User: The target is a PaaI family thioesterase from Comamonadaceae: MRLIGAAQVPAPEGRVWVRLPELREELLNQLPAAHGGVIMALLDSVMSRAAGELPGAPSRTAVTVEMSSRFHRPGRGALLAEGWVVHATRSLCSCAAQLLDAEGRVVATGSGTFKYWLAPTTWQHHEKMPAKK

The starting nanobody is: QVQLQESGGGLVQAGGSLRLSCTASGRTYDIMVVGWFRQAPGKEREFVATVRFLDDSTDYADSVKGRFTISRDNAKNTVYLQMNSLKPEDTAVYYCAARVRRPFGDTTEWNYWGQGTQVTVSS

Predicted complex (target, then binder):
């Protein structure tokens, strides 16, 4: 998210929000509007973060197994991605997302399946982990 | 569902100042844009000012530019309209309105309205 200038912002319980305050020229398609790849990255990010932030999640890290996106209108100006969990098991999480413009219009929607990533036991050994700051 | 309540209206002499408040309650996280509108007797309701929550950008009607300032306080769920250098022509009922996230449609219609507050500017 840092590469495109997006950051997570405070959201209501059960939601994850990622804000893209500026569409730099490098993020645009030919219209111009937000490139489809930028939109998909925003949708993916809020869904994977929603999975990892779910109370009782087995891991903070959830990796994308698959996602689907629909593009409803050109994305222009500042954009807000919103993600949430639809259903979770011990190992998998089904998520949904939408992307809004500054007027509150839906630019795109997404859905996806995420797998909780658990480090191998040898990776989680305390003697090998960095000290917390 | 969002509720809006205006306050701060009243009687003021020309050249004076007044600050209106619009306090939101309910699903306030849904709000994307807040606007101020006004309606004088026998006239159509007209746009005054907006603030967009995503980037804090603002717009003003030409008749109020330089005299009115829209601002917000997120901690209090409140949007303000600071009205300076008031003129008798500013006399109207002032309404705040909110545009929220829209799951359907592509309209620019305002979803929620306050009940209005009277502003009267005497000469």
């Amino acid at each position: 998210m840092r590469l495109i200038g997006a950051a997570q912002v405070p959201a209501p319980e059960g939601r994850v929000w990622v804000r893209l305050p500026e569409l730099r020229e490098e993020l645009l398609n030919q219209l111009p509007a937000a490139h489809g790849g930028v939109i998909m990255a925003l949708l993916d990010s809020v869904m994977s973060r929603a999975a990892g932030e779910l109370p009782g999640a087995p891991s903070r890290t959830a990796v994308t197994v698959e996602m689907s996106s629909r593009f409803h209108r050109p994305g222009r100006g500042a954009l807000l991605a919103e993600g949430w969990v639809v259903h979770a098991t011990r190992s998998l999480c089904s998520c949904a997302a939408q992307l809004l413009d500054a007027e509150g219009r839906v630019v795109a929607t997404g859905s996806g399946t995420f797998k909780y990533w658990l480090a191998p036991t040898t990776w989680q050994h305390h003697e090998k982990m960095p000290a917390k700051k | 569902q969002v509720q809006l309540q205006e306050s701060g209206g009243g009687l003021v002499q020309a050249g004076g100042s007044l600050r209106l408040s619009c306090t939101a309650s309910g699903r306030t996280y849904d709000i994307m844009v807040v606007g101020w509108f006004r309606q004088a007797p026998g006239k159509e309701r007209e746009f005054v000012a907006t603030v967009r929550f995503l980037d804090d950008s603002t717009d003003y009607a030409d008749s109020v530019k330089g005299r009115f300032t829209i601002s917000r306080d997120n901690a209090k769920n409140t949007v303000y309209l600071q009205m300076n250098s008031l003129k008798p022509e500013d006399t109207a009922v002032y309404y705040c309105a909110a545009r929220v996230r829209r799951p359907f449609g592509d309209t620019t219609e305002w979803n929620y309205w306050g009940q209005g507050t009277q502003v009267t500017v005497s000469s």

How does it sit?

Reply: It lies across several target strands and neighbouring loops. With each chain numbered sequentially, Y29 in CDR1 rests on target A11, P12 and W17, while L54 in CDR2 nestles among target R19, A78, L79, L80 and A102. Salt bridges join binder R52 and R99 to target E103, binder R101 to target E82, and binder D106 to target R73. Every structure and binding outcome here is computed, not measured.

User: Binder R102 in CDR3 only grazes target G104 and V106. Would R102K hurt how this binder sticks?

Reply: No, it's predicted to help, and this mutant becomes the reference. K102 makes a backbone hydrogen bond with target Q98. Binder M32 gains packing on target L100, and binder F104 on target W84 and A96, so lysine may let the loop settle closer.

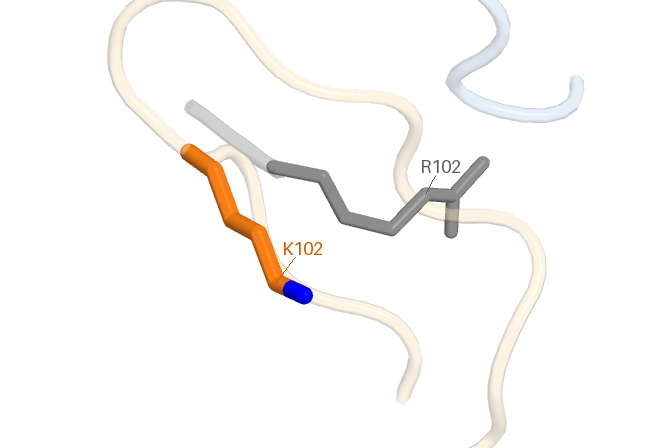
R102K, with the old binder overlaid on the new pose, the old side chain gray and the new orange; target residues, blue elsewhere, are too distant to draw. In every panel, a dashed line is a polar contact in that particular model; the text goes by what most predictions agree on, which may be fewer bonds.

User: Binder V33 touches target E103, and binder L54 has a backbone hydrogen bond with target R19 besides its packing. What's the verdict on V33Y+L54P?

Reply: Unfavourable, with far weaker predicted binding. No reliable pose emerges. Proline could distort CDR2, or tyrosine could crowd the interface, but their effects can't be separated.

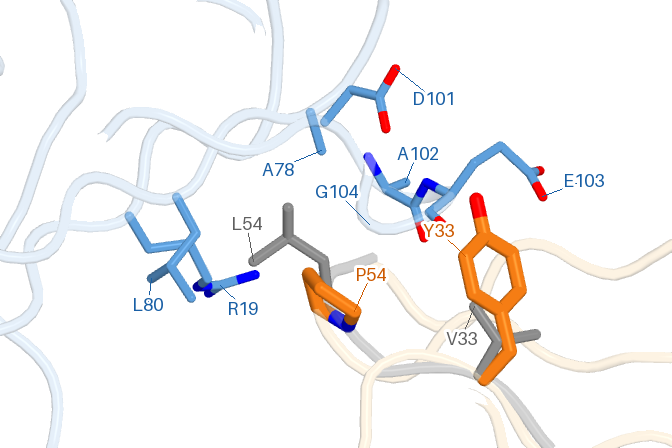
V33Y+L54P overlaid on the earlier pose, near target R19, L80 and E103.

User: Binder Y29 lies against target P12 and W17, and binder D55 against target A78. Is Y29D+D55Y an upgrade or a downgrade?

Reply: A large predicted downgrade. The binder can't be placed with confidence. Losing aromatic packing at 29 or adding bulk at 55 could be responsible.

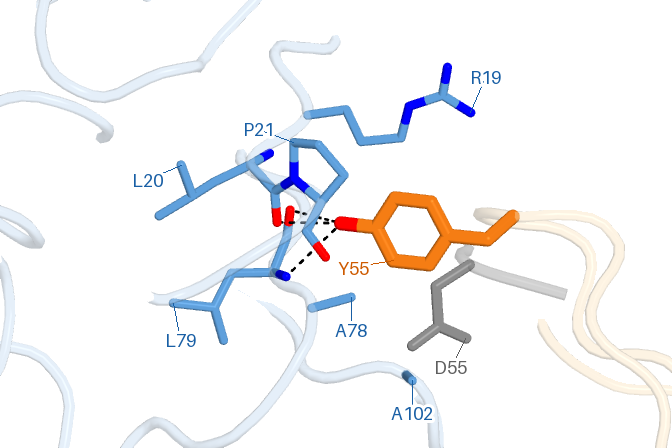
D55Y near target R19, P21 and A78.

User: Binder L54 sits in its pocket by target L80, while binder T107 packs against target G104 and hydrogen-bonds to its backbone through both backbone and side chain. Is L54V+T107N worse than the reference?

Reply: Yes, it's predicted to be far worse, with no dependable pose. Valine may underfill the pocket, or asparagine may fit poorly where threonine sits.

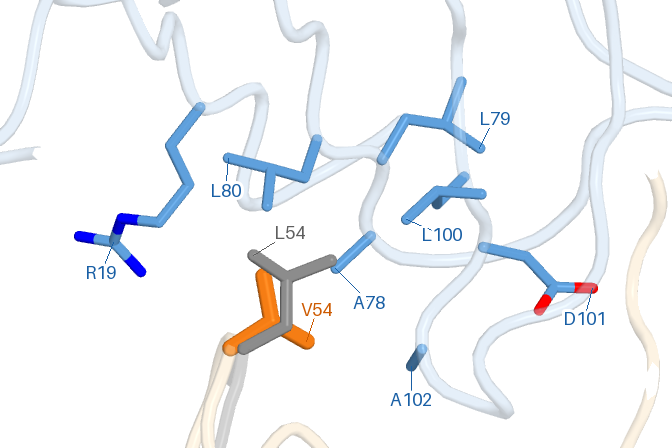
L54V overlaid on the earlier pose, near target R19, L80 and A102.

User: T107L alone changes that same binder residue against target G104. Does it help or hurt?

Reply: It hurts badly in the prediction, leaving the placement uncertain. Leucine is bulkier and has no hydroxyl, which probably suits this close approach to the target backbone poorly.

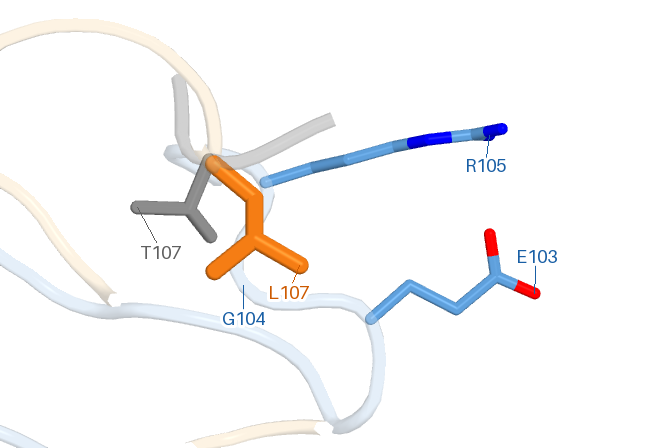
T107L beside target E103, G104 and R105.

User: Binder R101 contacts target W17 and L100 and salt-bridges to E82, but sits near the target's positive R15. Binder P103 skims target R15 and Q98. Would R101Y+P103R hurt?

Reply: No, binding is expected to improve, and both mutations join R102K in the reference. Y101 packs against target R15, E82 and L100 and hydrogen-bonds to E82 and Q98. Binder R103 takes over the salt bridge to target E82 and leans on W84. The pair plausibly adds contacts while preserving the charge pairing, although binder R103 and R27 now lie near target R15.

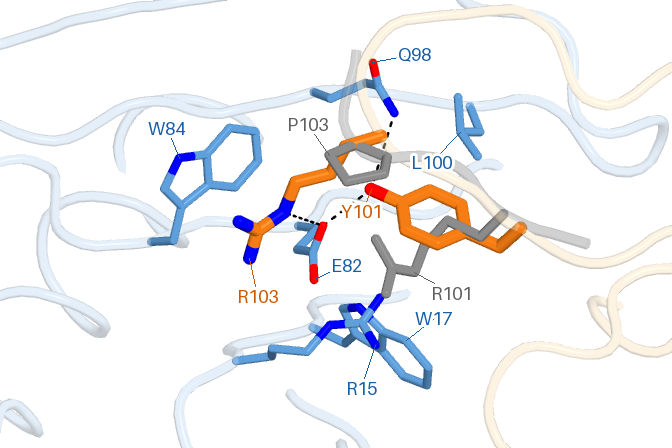
R101Y+P103R with target R15, E82, W84 and Q98.

User: In this reference, binder T107 keeps its packing and backbone-to-backbone hydrogen bond with target G104. What's the verdict on T107L now?

Reply: Unfavourable, with much weaker computed binding. L107 holds no stable target contact, and new packing between binder Y101 and target Q98 doesn't compensate. Threonine's compact shape may be what lets the backbones meet.

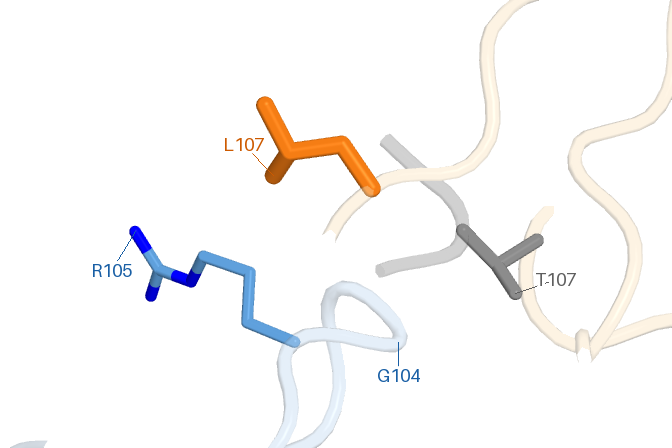
T107L beside target G104 and R105.

User: Binder L54 still fills the pocket between target R19, L80 and A102. Is L54Y an upgrade or a downgrade?

Reply: A steep downgrade, as modelled, with no convincing pose. This single mutation suggests the pocket can't accommodate a large ring with a polar tip.

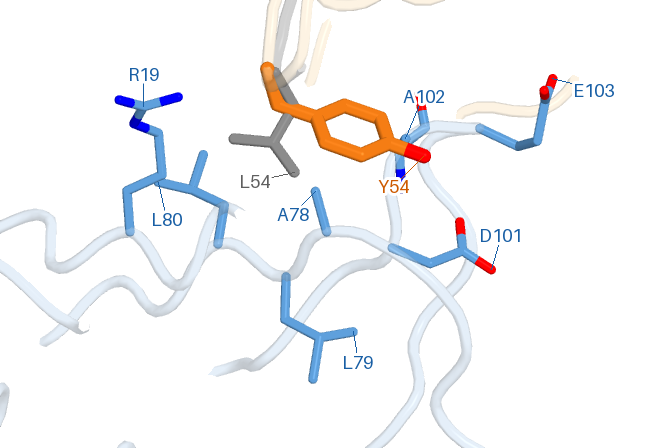
L54Y overlaid on the earlier pose, near target R19, L80 and A102.

User: L54F+R103K changes that pocket residue and the binder arginine touching target E82 and W84. Is it worse than the reference?

Reply: Yes, predicted binding is far worse, and no pose is trustworthy. Phenylalanine may crowd the pocket, though lysine could also be a poor substitute for arginine's broad, flat end.

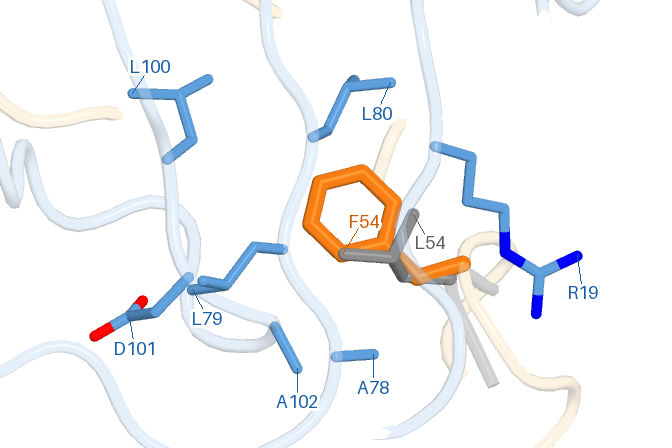
L54F among target R19, L79, L80 and A102.

User: Binder R103 pairs with target E82 and rests on W84, close to R15. Does R103V help or hurt?

Reply: It's predicted to hurt greatly, with no clear binding position. Valine has neither the charge nor the reach for those contacts, which apparently matter more than any repulsion from target R15.

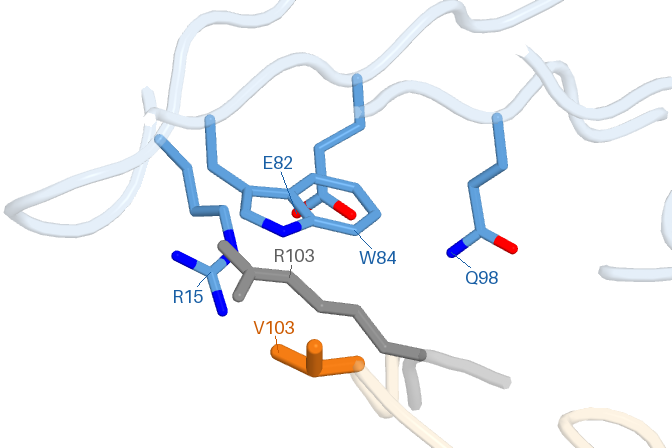
R103V with target R15, E82, W84 and Q98.

User: Binder F104 touches target W84 and makes a backbone hydrogen bond with target Q98. Would F104L hurt?

Reply: No, it's predicted to help, and the reference takes it on. L104 keeps both interactions, so the contacts don't explain the gain. An aromatic ring seems unnecessary here.

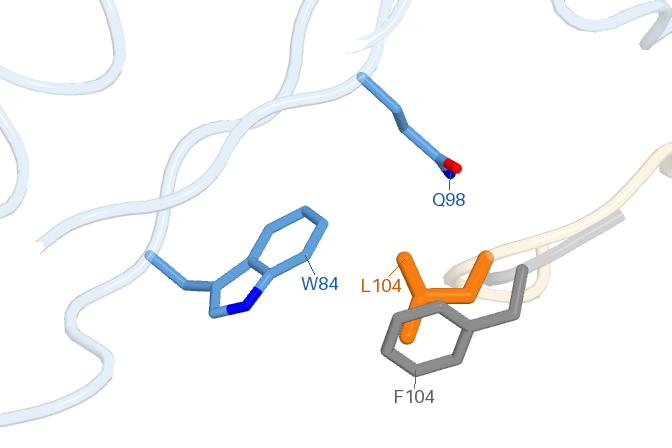
F104L beside target W84 and Q98.

User: Binder Y101 lies against target R15, E82 and L100, hydrogen-bonding to E82 and Q98. What's the verdict on Y101N?

Reply: Unfavourable, with far weaker modelled binding. N101 retains only target L100, and the pose shifts. Some contacts form elsewhere, but binder D30 loses its salt bridge to target R15, binder K102 its bond to target Q98, and binder R103 its packing on target W84. Tyrosine likely braces this whole region.

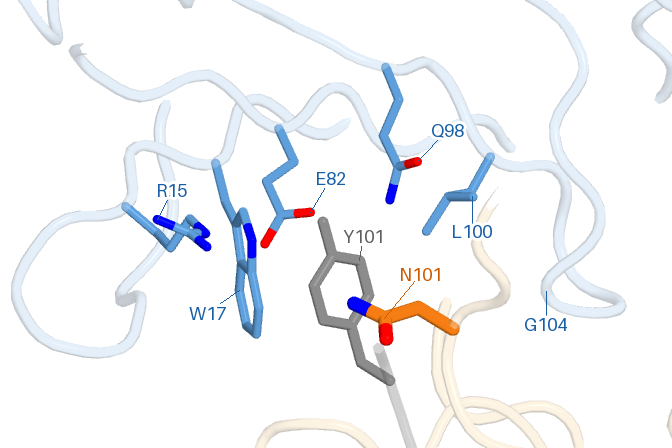
Y101N with target R15, E82, Q98 and L100.

User: Binder G105 just brushes target Q98, L100 and V106. Is G105N an upgrade or a downgrade?

Reply: A major predicted downgrade. N105 makes only glancing contact too, while binder Y101 trades packing on target R15 for Q98. These small changes explain little; perhaps the loop needs glycine's backbone freedom.

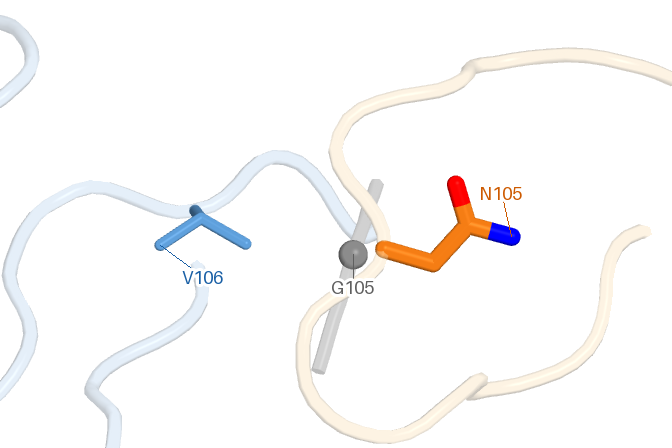
G105N beside target V106.

User: Binder R52 contacts target A102 and salt-bridges to E103, while binder T108 rests on target R105. Is R52N+T108H worse than the reference?

Reply: Yes, it's computed to be much worse, without a credible pose. Removing the salt bridge is a plausible cause, but histidine's bulk could contribute.

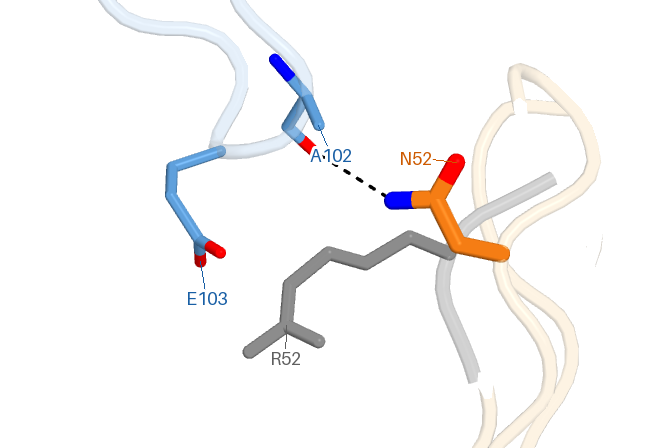
R52N beside target A102 and E103.

User: Binder M32 packs against target L100 and G104, and binder L104 touches target W84 and bonds through its backbone to Q98. Does M32L+L104Q help or hurt?

Reply: It hurts predicted binding. Both new residues only skim the target, and binder Y29 loses contact with target A11. Reduced hydrophobic packing is the likely cost, though neither mutation is tested alone.

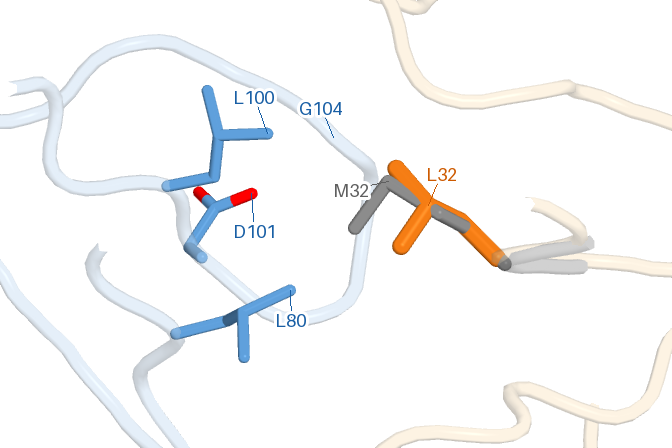
M32L near target L80, L100 and G104.

User: Which design comes out best overall?

Reply: The one carrying R101Y+R102K+P103R+F104L: QVQLQESGGGLVQAGGSLRLSCTASGRTYDIMVVGWFRQAPGKEREFVATVRFLDDSTDYADSVKGRFTISRDNAKNTVYLQMNSLKPEDTAVYYCAARVYKRLGDTTEWNYWGQGTQVTVSS

It is predicted to bind far better than the start, with moderate confidence in its interface.

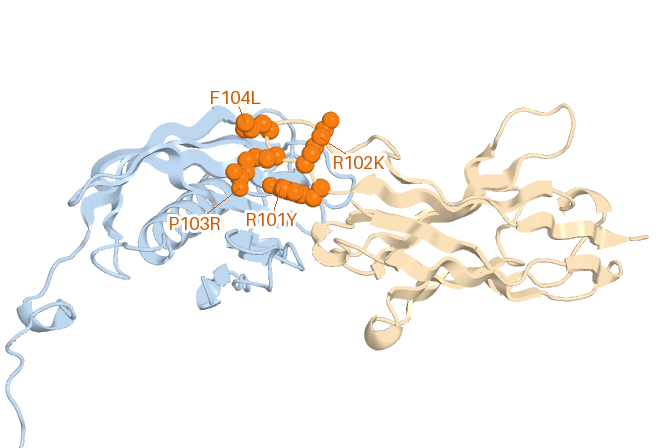
The final complex, with the target pale blue, the binder pale orange and side chains that differ from the start as orange spheres.

User: What does this target want from a binder?

Reply: The predictions favour a CDR3 that combines packing and polar contacts across target E82, W84, Q98 and L100. On the binder, that means tyrosine at 101 for packing and hydrogen bonds, lysine over arginine at 102, arginine at 103 for the salt bridge, and leucine over phenylalanine at 104. They also favour glycine at binder 105 and a compact threonine at 107 against the target backbone.

Elsewhere, they favour keeping binder L54 in its pocket, since every mutant replacing it fares far worse, though only tyrosine is tested alone. Binder Y29 and M32 supply hydrophobic packing, and binder R52, R99 and D106 supply complementary charges, but support for these comes only from contacts or paired mutations.

The modelled changes to avoid are rings at binder 54, short side chains at 101 or 103, and added bulk at 105 or 107.